# Fitting a minibinder to an exposed strand of a Sneathiella SCP domain

The site on this SCP domain-containing protein from Sneathiella poses a mixed chemical problem. An exposed strand offers backbone hydrogen bonds, while aromatic, aliphatic and charged side chains crowd around it. A binder has to cover the greasy surfaces while compensating any polar groups it takes out of water.

Target sequence: MSLITETTKGLNAERAKAGLPPLTPDDRLMQSAQQHSDFMDKAKTLTHQGENEPPFDQRIRNAGYVSSYEEENIAWTTGGAQEVVKLWMGDKPHRDNILNPKITNLGLGISPPENTGDASTARYWALDLAAPLG

Starting minibinder, 77 residues: SLVFELRLKAKGKTLRAIVDAETTKVSVFDNDGGASPEVAALFIELLRQLKAAPLEERERLIKEAAKKLQAAYEATQ

The predicted pose of the binder on its target:
């Protein structure tokens, strides 16, 4: 099971505990999140918006997703899927984004790719969370 | 406890990191400010140092890194 699939399962397990419907992966949000994680890895910078990068709401729209609501969680970690879910759920602002009843879709990006490095490789994670307009 | 939480603060922004001295896992996550390449390089160096050090030295390394990280965060925010 890939890190992305395992993390999606973990996020939706947390939502189920809170009585919320699961988030559905969306290819446009996946593209948006992966592009941002690649940017952060190349720049070696953890930020919602790089110097030559649009803000995350525009990145989501540029990927073809027209949102009524959007949020983003990011992290740099040597941990895997269970660790990144625990990290975000242990911090109220990040947990609030995951447990927001307004969102319906997610996209996850990770860089460098899971099949590179080893168990101690630090990776940049981006989680885009959104609800479509209408 | 072998888990250390670092809170770097500058200009009303906070960067959080969790460092597990036993497993040498390092996690950095952002509420609003971000981590510049200079700050990221210090986390990478800390990871390298923790991997090379015996457990009893890791708390000292984390505390030393925290001072450098705070200074670098202030300088890059």
């Amino acid at each position: 099971m890939s890190l992305i699939t395992e993390t999606t399962k973990g996020l939706n397990a947390e939502r189920a505990k809170a009585g919320l419907p699961p988030l559905t992966p969306d290819d446009r949000l996946m593209q948006s999140a992966q592009q941002h994680s690649d940017f952060m890895d190349k720049a070696k910078t953890l930020t919602h918006q790089g110097e030559n990068e649009p803000p995350f709401d525009q990145r989501i729209r540029n990927a073809g997703y027209v949102s009524s609501y959007e949020e983003e969680n990011i992290a740099w970690t040597t941990g895997g899927a269970q660790e990144v879910v625990k990290l975000w759920m242990g911090d109220k602002p990040h947990r609030d984004n995951i447990l927001n009843p307004k969102i319906t879709n997610l996209g996850l990006g990770i860089s460098p790719p899971e099949n590179t490095g080893d168990a101690s490789t630090a990776r940049y994670w981006a989680l885009d969370l959104a609800a479509p307009l209408g | 406890s072998l888990v250390f939480e670092l809170r770097l603060k500058a200009k009303g922004k906070t960067l959080r990191a969790i460092v597990d001295a036993e497993t040498t896992k390092v996690s950095v996550f952002d509420n609003d400010g971000g981590a510049s390449p200079e700050v990221a390089a210090l986390f990478i160096e800390l990871l390298r140092q923790l991997k090379a050090a015996p457990l009893e030295e890791r708390e000292r390394l984390i505390k030393e890194a925290a001072k450098k990280l705070q200074a670098a965060y202030e300088a890059t925010q």

Every structure and binding outcome here comes from computation, and nothing has been measured.

In the starting model, the binder's third strand pairs with the target's strand, binder Val26 with target Thr78 and binder Val28 with target Trp76. The binder's first helix lays Phe43 and Ile44 against that same tryptophan. Each variant below is made from the incumbent, meaning the best design so far, and is compared with it. All mutations are in the binder.

## Val26Asn, Ala40Gly and Leu47Phe

Our model suggests that Val26Asn, Ala40Gly and Leu47Phe together severely hinder recognition of the target. On the third strand, Asn26 keeps the backbone hydrogen bonds but loses valine's contact with target Trp76. In the helix, Gly40 only grazes that ring, and Phe47 leans on it where leucine met target Thr78. A polar group beside the tryptophan and a flexible glycine in a helix are both plausible costs, though neither is isolated. The starting design stays.

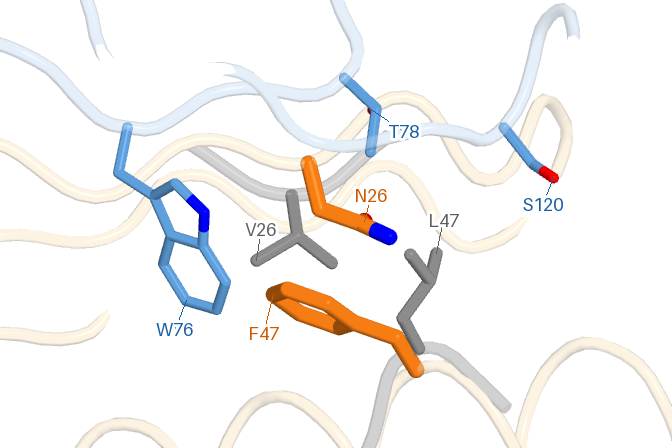
Val26Asn and Leu47Phe near target Trp76, Thr78 and Ser120, with old side chains in gray, new ones in orange and target residues in blue. Throughout, dashed lines are the polar contacts of just the one model drawn; some don't hold up in repeat predictions, and the text doesn't count them.

## Ala40Lys

With Ala40Lys, predicted target engagement is reduced relative to the incumbent. Alanine at this helix position hardly reaches the target, whereas lysine lies against target Trp76 and Tyr124 and hydrogen-bonds to the tyrosine. Binder Asp30 also loses contact with target Leu46. The new contacts may not repay the cost of partly stripping water from a charged amine, and the mutation is dropped.

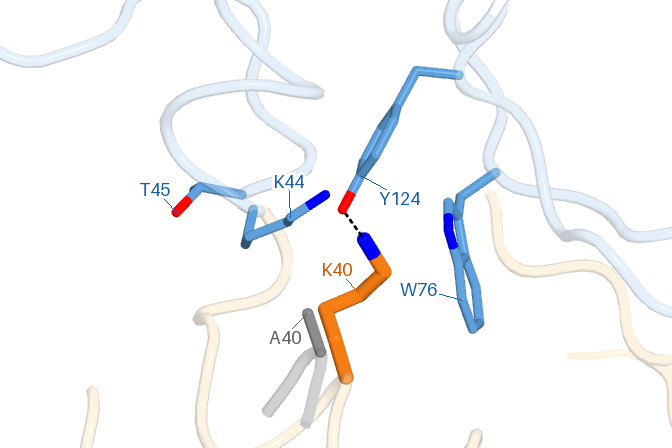
Ala40Lys beside target Lys44, Thr45, Trp76 and Tyr124.

## Phe29Glu

One would expect the Phe29Glu variant to bind much more tightly than the incumbent. Phenylalanine on the third strand touches target Ala75, Leu87, Asp91 and His94. Glutamate gives up the alanine contact and adds a hydrogen bond to His94, which a phenyl ring cannot supply.

It also puts a negative charge near target Asp91, normally a liability. However, binder Arg7 takes over the salt bridge to Asp91 from binder Arg16, which now bonds to the backbone of target Leu87, and binder Lys25 pairs with target Glu83. The histidine bond and this rearranged network probably outweigh the repulsion. Phe29Glu is carried forward.

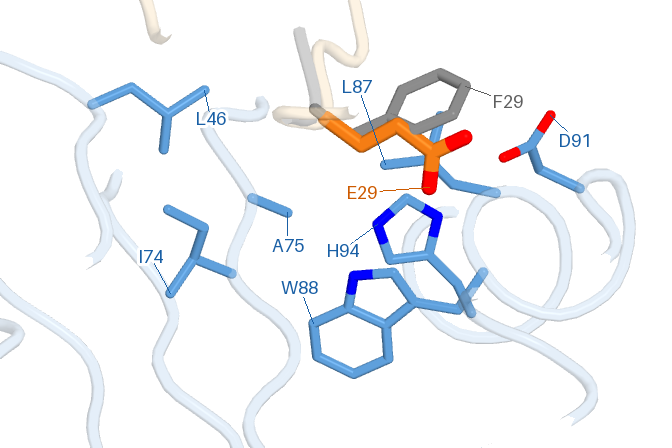
Phe29Glu among target residues including Ala75, Leu87, Asp91 and His94.

## Pro37Arg

Our model suggests that Pro37Arg strongly impairs recognition. Proline in the first helix rests against target Lys44. Arginine trades that for a hydrogen bond to the backbone of target Ala43, and binder Ala35 loses its packing against target Leu46. In this background, proline's rigidity may help position the neighbouring loop, so the cost need not belong to arginine itself. The incumbent keeps Pro37.

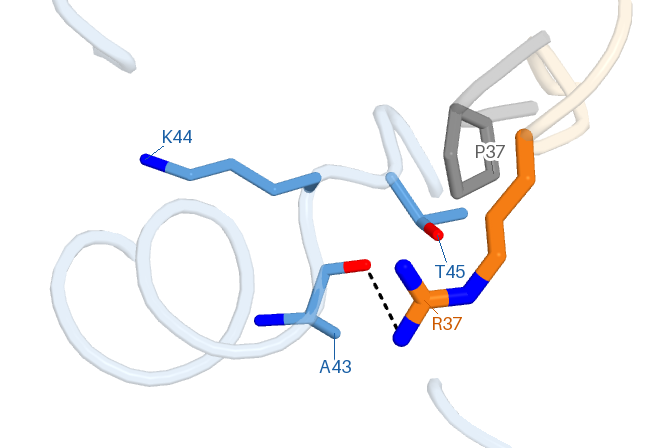
Pro37Arg next to target Ala43, Lys44 and Thr45.

## Lys25Tyr, Asn31Ser and Leu47Asp

With Lys25Tyr, Asn31Ser and Leu47Asp, predicted engagement falls far below the incumbent's. The variant cannot be placed reliably on the target, so only the old contacts are informative. Strand residue Lys25 forms a salt bridge with target Glu83, while loop residue Asn31 and helix residue Leu47 only brush the surface. Losing the bridge or putting an acid near target Thr78 could contribute. None of the three is kept.

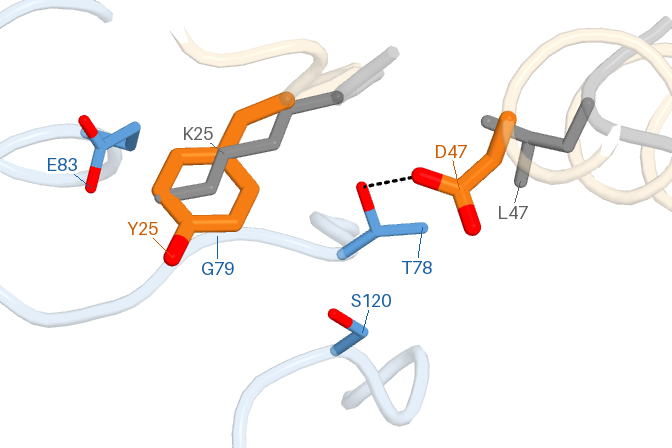
Lys25Tyr and Leu47Asp with target Thr78, Gly79, Glu83 and Ser120.

## Ala40Met

The Ala40Met variant is expected to bind more tightly than the incumbent. Methionine reaches from the helix to target Trp76 and Tyr124, which alanine scarcely contacts. Binder Leu47 settles against target Thr78, although binder Ala35 and Pro37 lose packing with target Leu46 and Lys44, respectively.

Lysine reaches the same two rings with the opposite result, which suggests that this spot rewards a long side chain provided it is uncharged. Methionine's flexible, polarizable thioether generally suits aromatic surfaces. Met40 joins Glu29 in the incumbent.

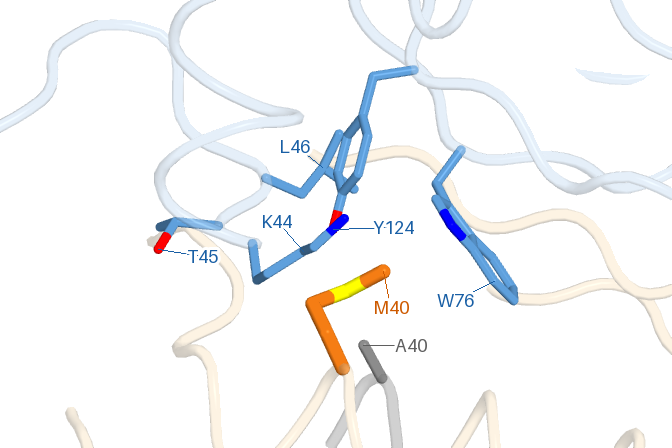
Ala40Met with target Trp76, Tyr124 and the nearby Lys44, Thr45 and Leu46.

## Val26Ile

Our model suggests that Val26Ile leaves recognition essentially unchanged. Both residues are beta-branched and suit a strand, and both touch target Trp76 while bonding through the backbone to target Thr77 and Thr78. Added contacts from binder Asp30 to target His48 and binder Pro37 to target Lys44 bring no clear benefit. The incumbent stands.

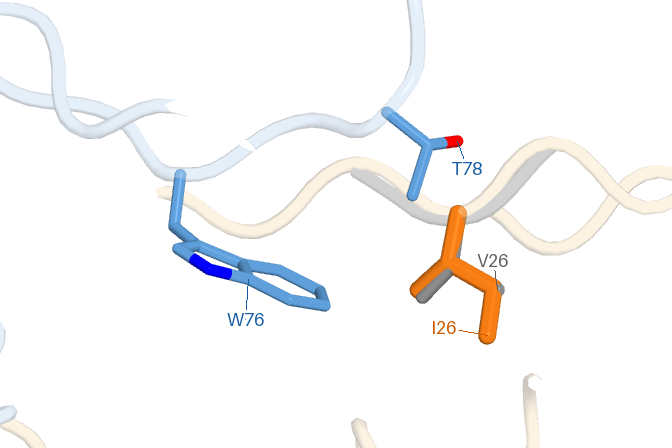
Val26Ile beside target Trp76 and Thr78.

## Asn31Tyr

With Asn31Tyr, computed engagement is comparable to the incumbent's. This loop position exchanges a hydrogen bond to target His94 for ring contacts with target Pro93 and His94. Meanwhile, binder Arg16 and Glu29 lose packing against target Gly90 and Asp91, respectively. The gains and losses may cancel, and Asn31 stays.

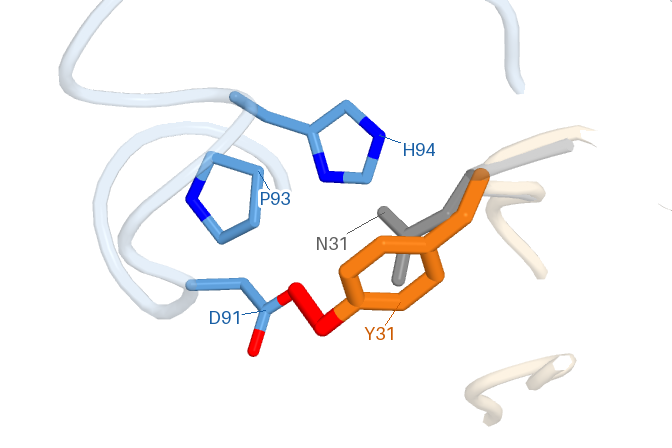
Asn31Tyr near target Asp91, Pro93 and His94.

## Arg16Gly, Val26Tyr and Met40Trp

One would expect the variant with Arg16Gly, Val26Tyr and Met40Trp to bind far more weakly. No dependable complex emerges. Glycine removes a second-strand side chain that contacts target Leu87, Gly90 and Asp91, while the other mutations put bulky rings at two positions already touching target Trp76. Crowding and a destabilized strand are both reasonable suspects. The set is discarded.

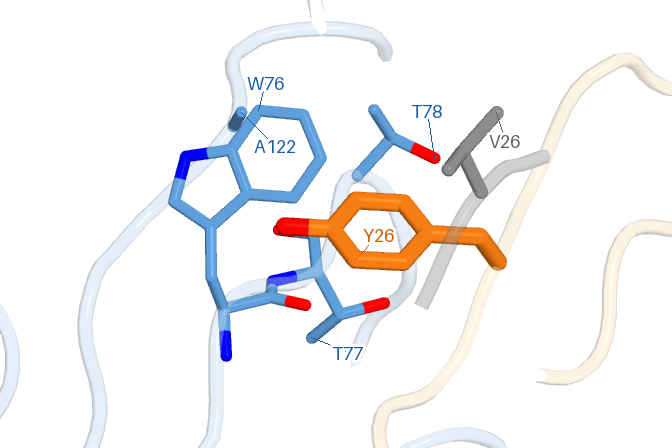
Val26Tyr, with the variant laid onto the earlier design's pose, near target Trp76, Thr77, Thr78 and Ala122.

## Val26Ile, Glu29Asp and Leu47His

Our model suggests that Val26Ile, Glu29Asp and Leu47His together enhance recognition. Ile26 preserves valine's contacts, and His47 meets target Thr78 as leucine does. The shorter Asp29 keeps the hydrogen bond to target His94 and stops pressing against target Trp88 and Asp91, though the two acids remain close. Binder Arg16 regains its salt bridge to that aspartate, binder Lys25 reaches target Gly79, and the backbone of binder Asp30 bonds to target His48.

Val26Ile alone makes little difference, which points toward the other mutations or the combination without singling one out. All three are carried forward.

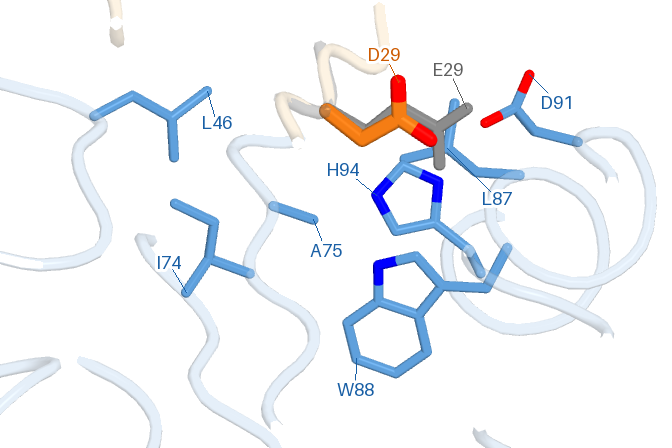
Glu29Asp among target residues including Leu87, Trp88, Asp91 and His94.

## Phe4Tyr, Asp29Glu and Pro37Arg

With Phe4Tyr, Asp29Glu and Pro37Arg, predicted engagement stays about level with the incumbent. Position 4, on the first strand, has no persistent target contact either way. Glu29 retains the bond to target His94, while binder Arg16 loses its salt bridge.

Arg37 now lies against target Lys44 just as proline does, a contact it lacks in the earlier Pro37Arg variant. Its effect therefore seems to depend on the surrounding sequence. These mutations are not adopted.

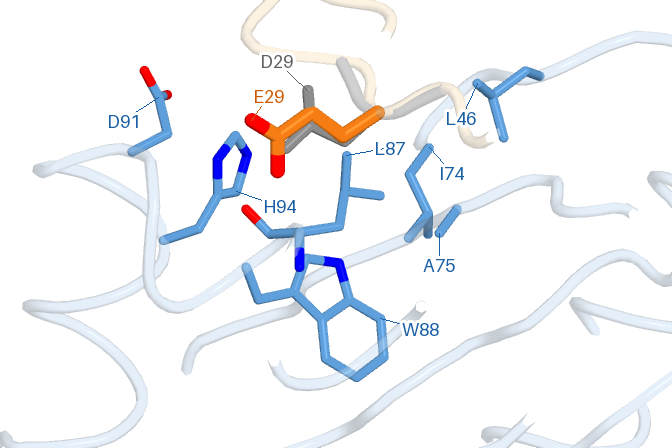
Asp29Glu with target residues including Leu87, Trp88, Asp91 and His94.

## Arg7Lys, Asn31Gly and Gly34Met

The variant combining Arg7Lys, Asn31Gly and Gly34Met is expected to bind about as tightly as the incumbent. Lys7 on the first strand fails to keep arginine's salt bridge to target Asp91. In the loop, Gly31 gives up contact with target Pro93, while Met34 gains one with target Thr47. Either these contacts matter little or the changes offset each other. The incumbent is unchanged.

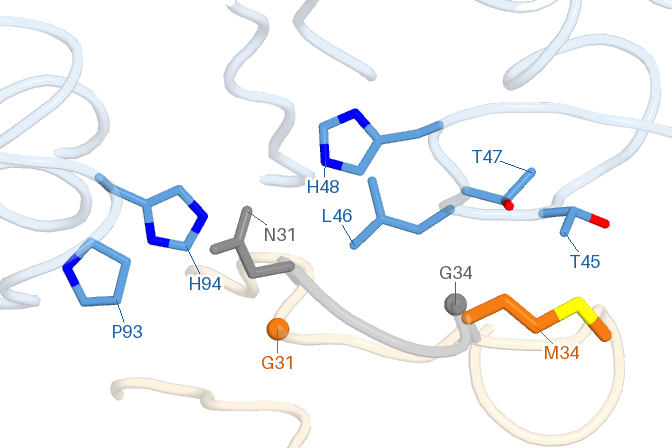
Asn31Gly and Gly34Met near target residues including Leu46, Thr47, Pro93 and His94.

## Arg7Met, Ser27Pro and His47Asn

Our model suggests that Arg7Met, Ser27Pro and His47Asn together greatly hinder recognition. The binder's placement becomes uncertain. In the incumbent, Arg7 pairs with target Asp91, His47 touches target Thr78, and Ser27 bonds to target Thr77 while contacting target Leu87. Proline is the chief suspect on chemical grounds, since it removes the hydroxyl and could distort the strand between two pairing residues. Its effect is not isolated, however, and all three are dropped.

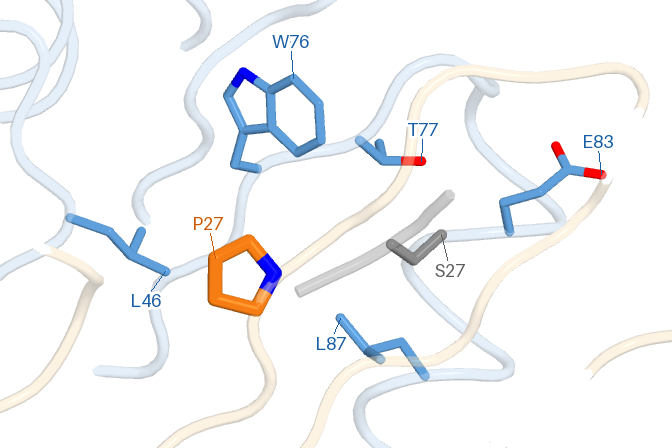
Ser27Pro, with the variant laid onto the earlier design's pose, near target residues including Trp76, Thr77 and Leu87.

## Asp30Pro

With Asp30Pro, modelled engagement is similar to the incumbent's. Aspartate's backbone hydrogen bond to target His48 gives way to one with target His94, and the proline ring nestles against target Leu46 and Ile74. This loop position lies just past the pairing strand, which may explain why it accommodates proline. Asp30 is retained.

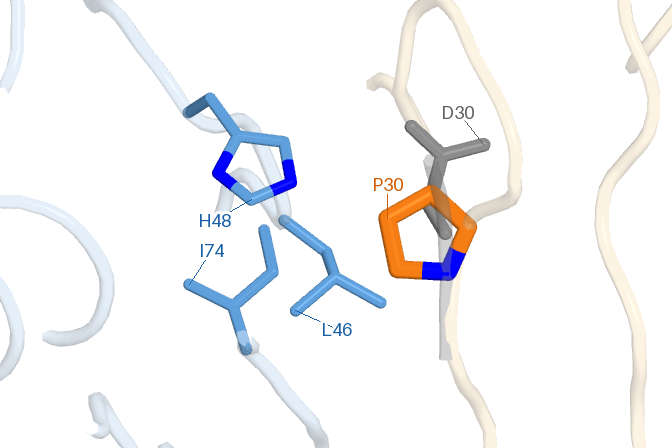
Asp30Pro beside target Leu46, His48 and Ile74.

## Lys25His

One would expect the Lys25His variant to bind roughly as tightly as the incumbent. Histidine loses the salt bridge to target Glu83 but still touches that residue and target Gly79, and it adds hydrogen bonds to target Thr78. These may substitute for the ion pair. The mutation is not kept.

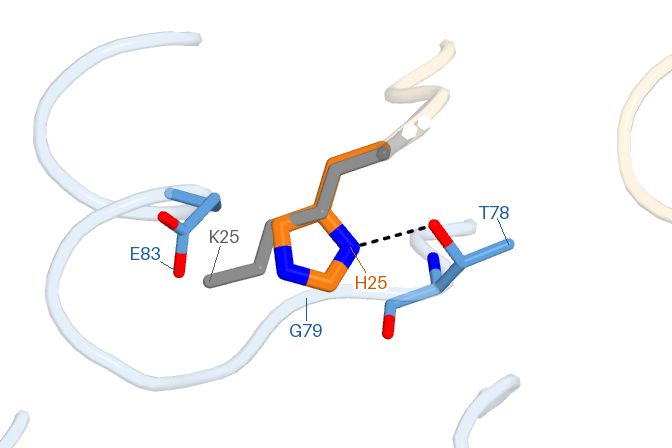
Lys25His with target Thr78, Gly79 and Glu83.

## Arg7Asn

Our model suggests that Arg7Asn has little effect on recognition. The shorter side chain loses the salt bridge to target Asp91 and finds no lasting partner, while binder His47 picks up target Ser120. Binder Arg16 also pairs with target Asp91, which probably makes Arg7 dispensable. The incumbent stays as it is.

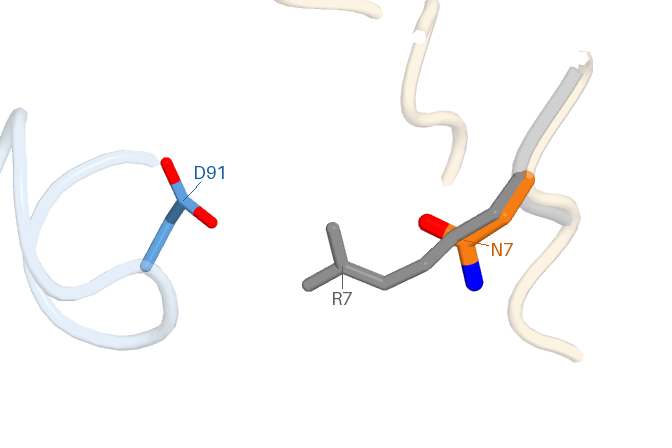
Arg7Asn near target Asp91.

## Lys25Glu

With Lys25Glu, predicted engagement is comparable to the incumbent's. Reversing the charge removes the salt bridge to target Glu83, but glutamate hydrogen-bonds to target Thr78 and the backbone of target Gly79. Together with Lys25His, this suggests that other polar contacts can replace the bridge, and that its loss alone is unlikely to explain the variant containing Lys25Tyr. Lys25 stays.

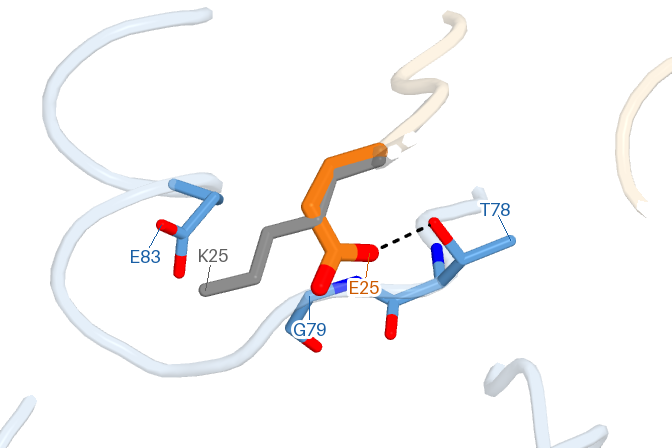
Lys25Glu with target Thr78, Gly79 and Glu83.

## What this target wants from a binder

The best design overall carries Val26Ile, Phe29Asp, Ala40Met and Leu47His relative to the start. It is predicted to bind far better than the starting design, with a confidently modelled interface.

Final sequence: SLVFELRLKAKGKTLRAIVDAETTKISVDDNDGGASPEVMALFIELHRQLKAAPLEERERLIKEAAKKLQAAYEATQ

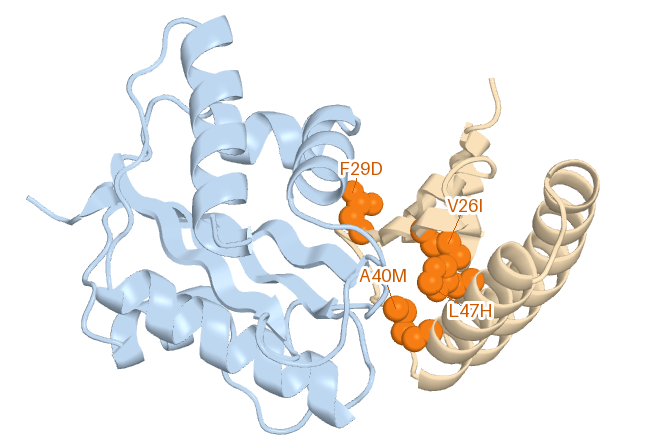
The whole final complex, with the target in pale blue, the binder in pale orange and side chains that differ from the start as orange spheres.

The predictions favor an intact binder strand at positions 26 to 28, paired with target Trp76 through Thr78, with Ser27 bonding to target Thr77. Around target Trp76 they favor nonpolar binder side chains: valine or isoleucine at 26, and a methionine at 40 that also reaches target Tyr124. Binder Val28, Phe43 and Ile44 complete that cluster, although no variant tests them.

At binder position 29, the preference is for aspartate or glutamate bonded to target His94, with a binder arginine close enough to pair with target Asp91. Leucine or histidine fits at binder position 47, and positions 7, 25, 30 and 31 tolerate some variety.

The predictions argue against lysine at 40 and phenylalanine at 29, and for caution in replacing Pro37. Proline at 27, asparagine or tyrosine at 26, tryptophan at 40 and aspartate at 47 also look risky, though that evidence comes only from combined mutations.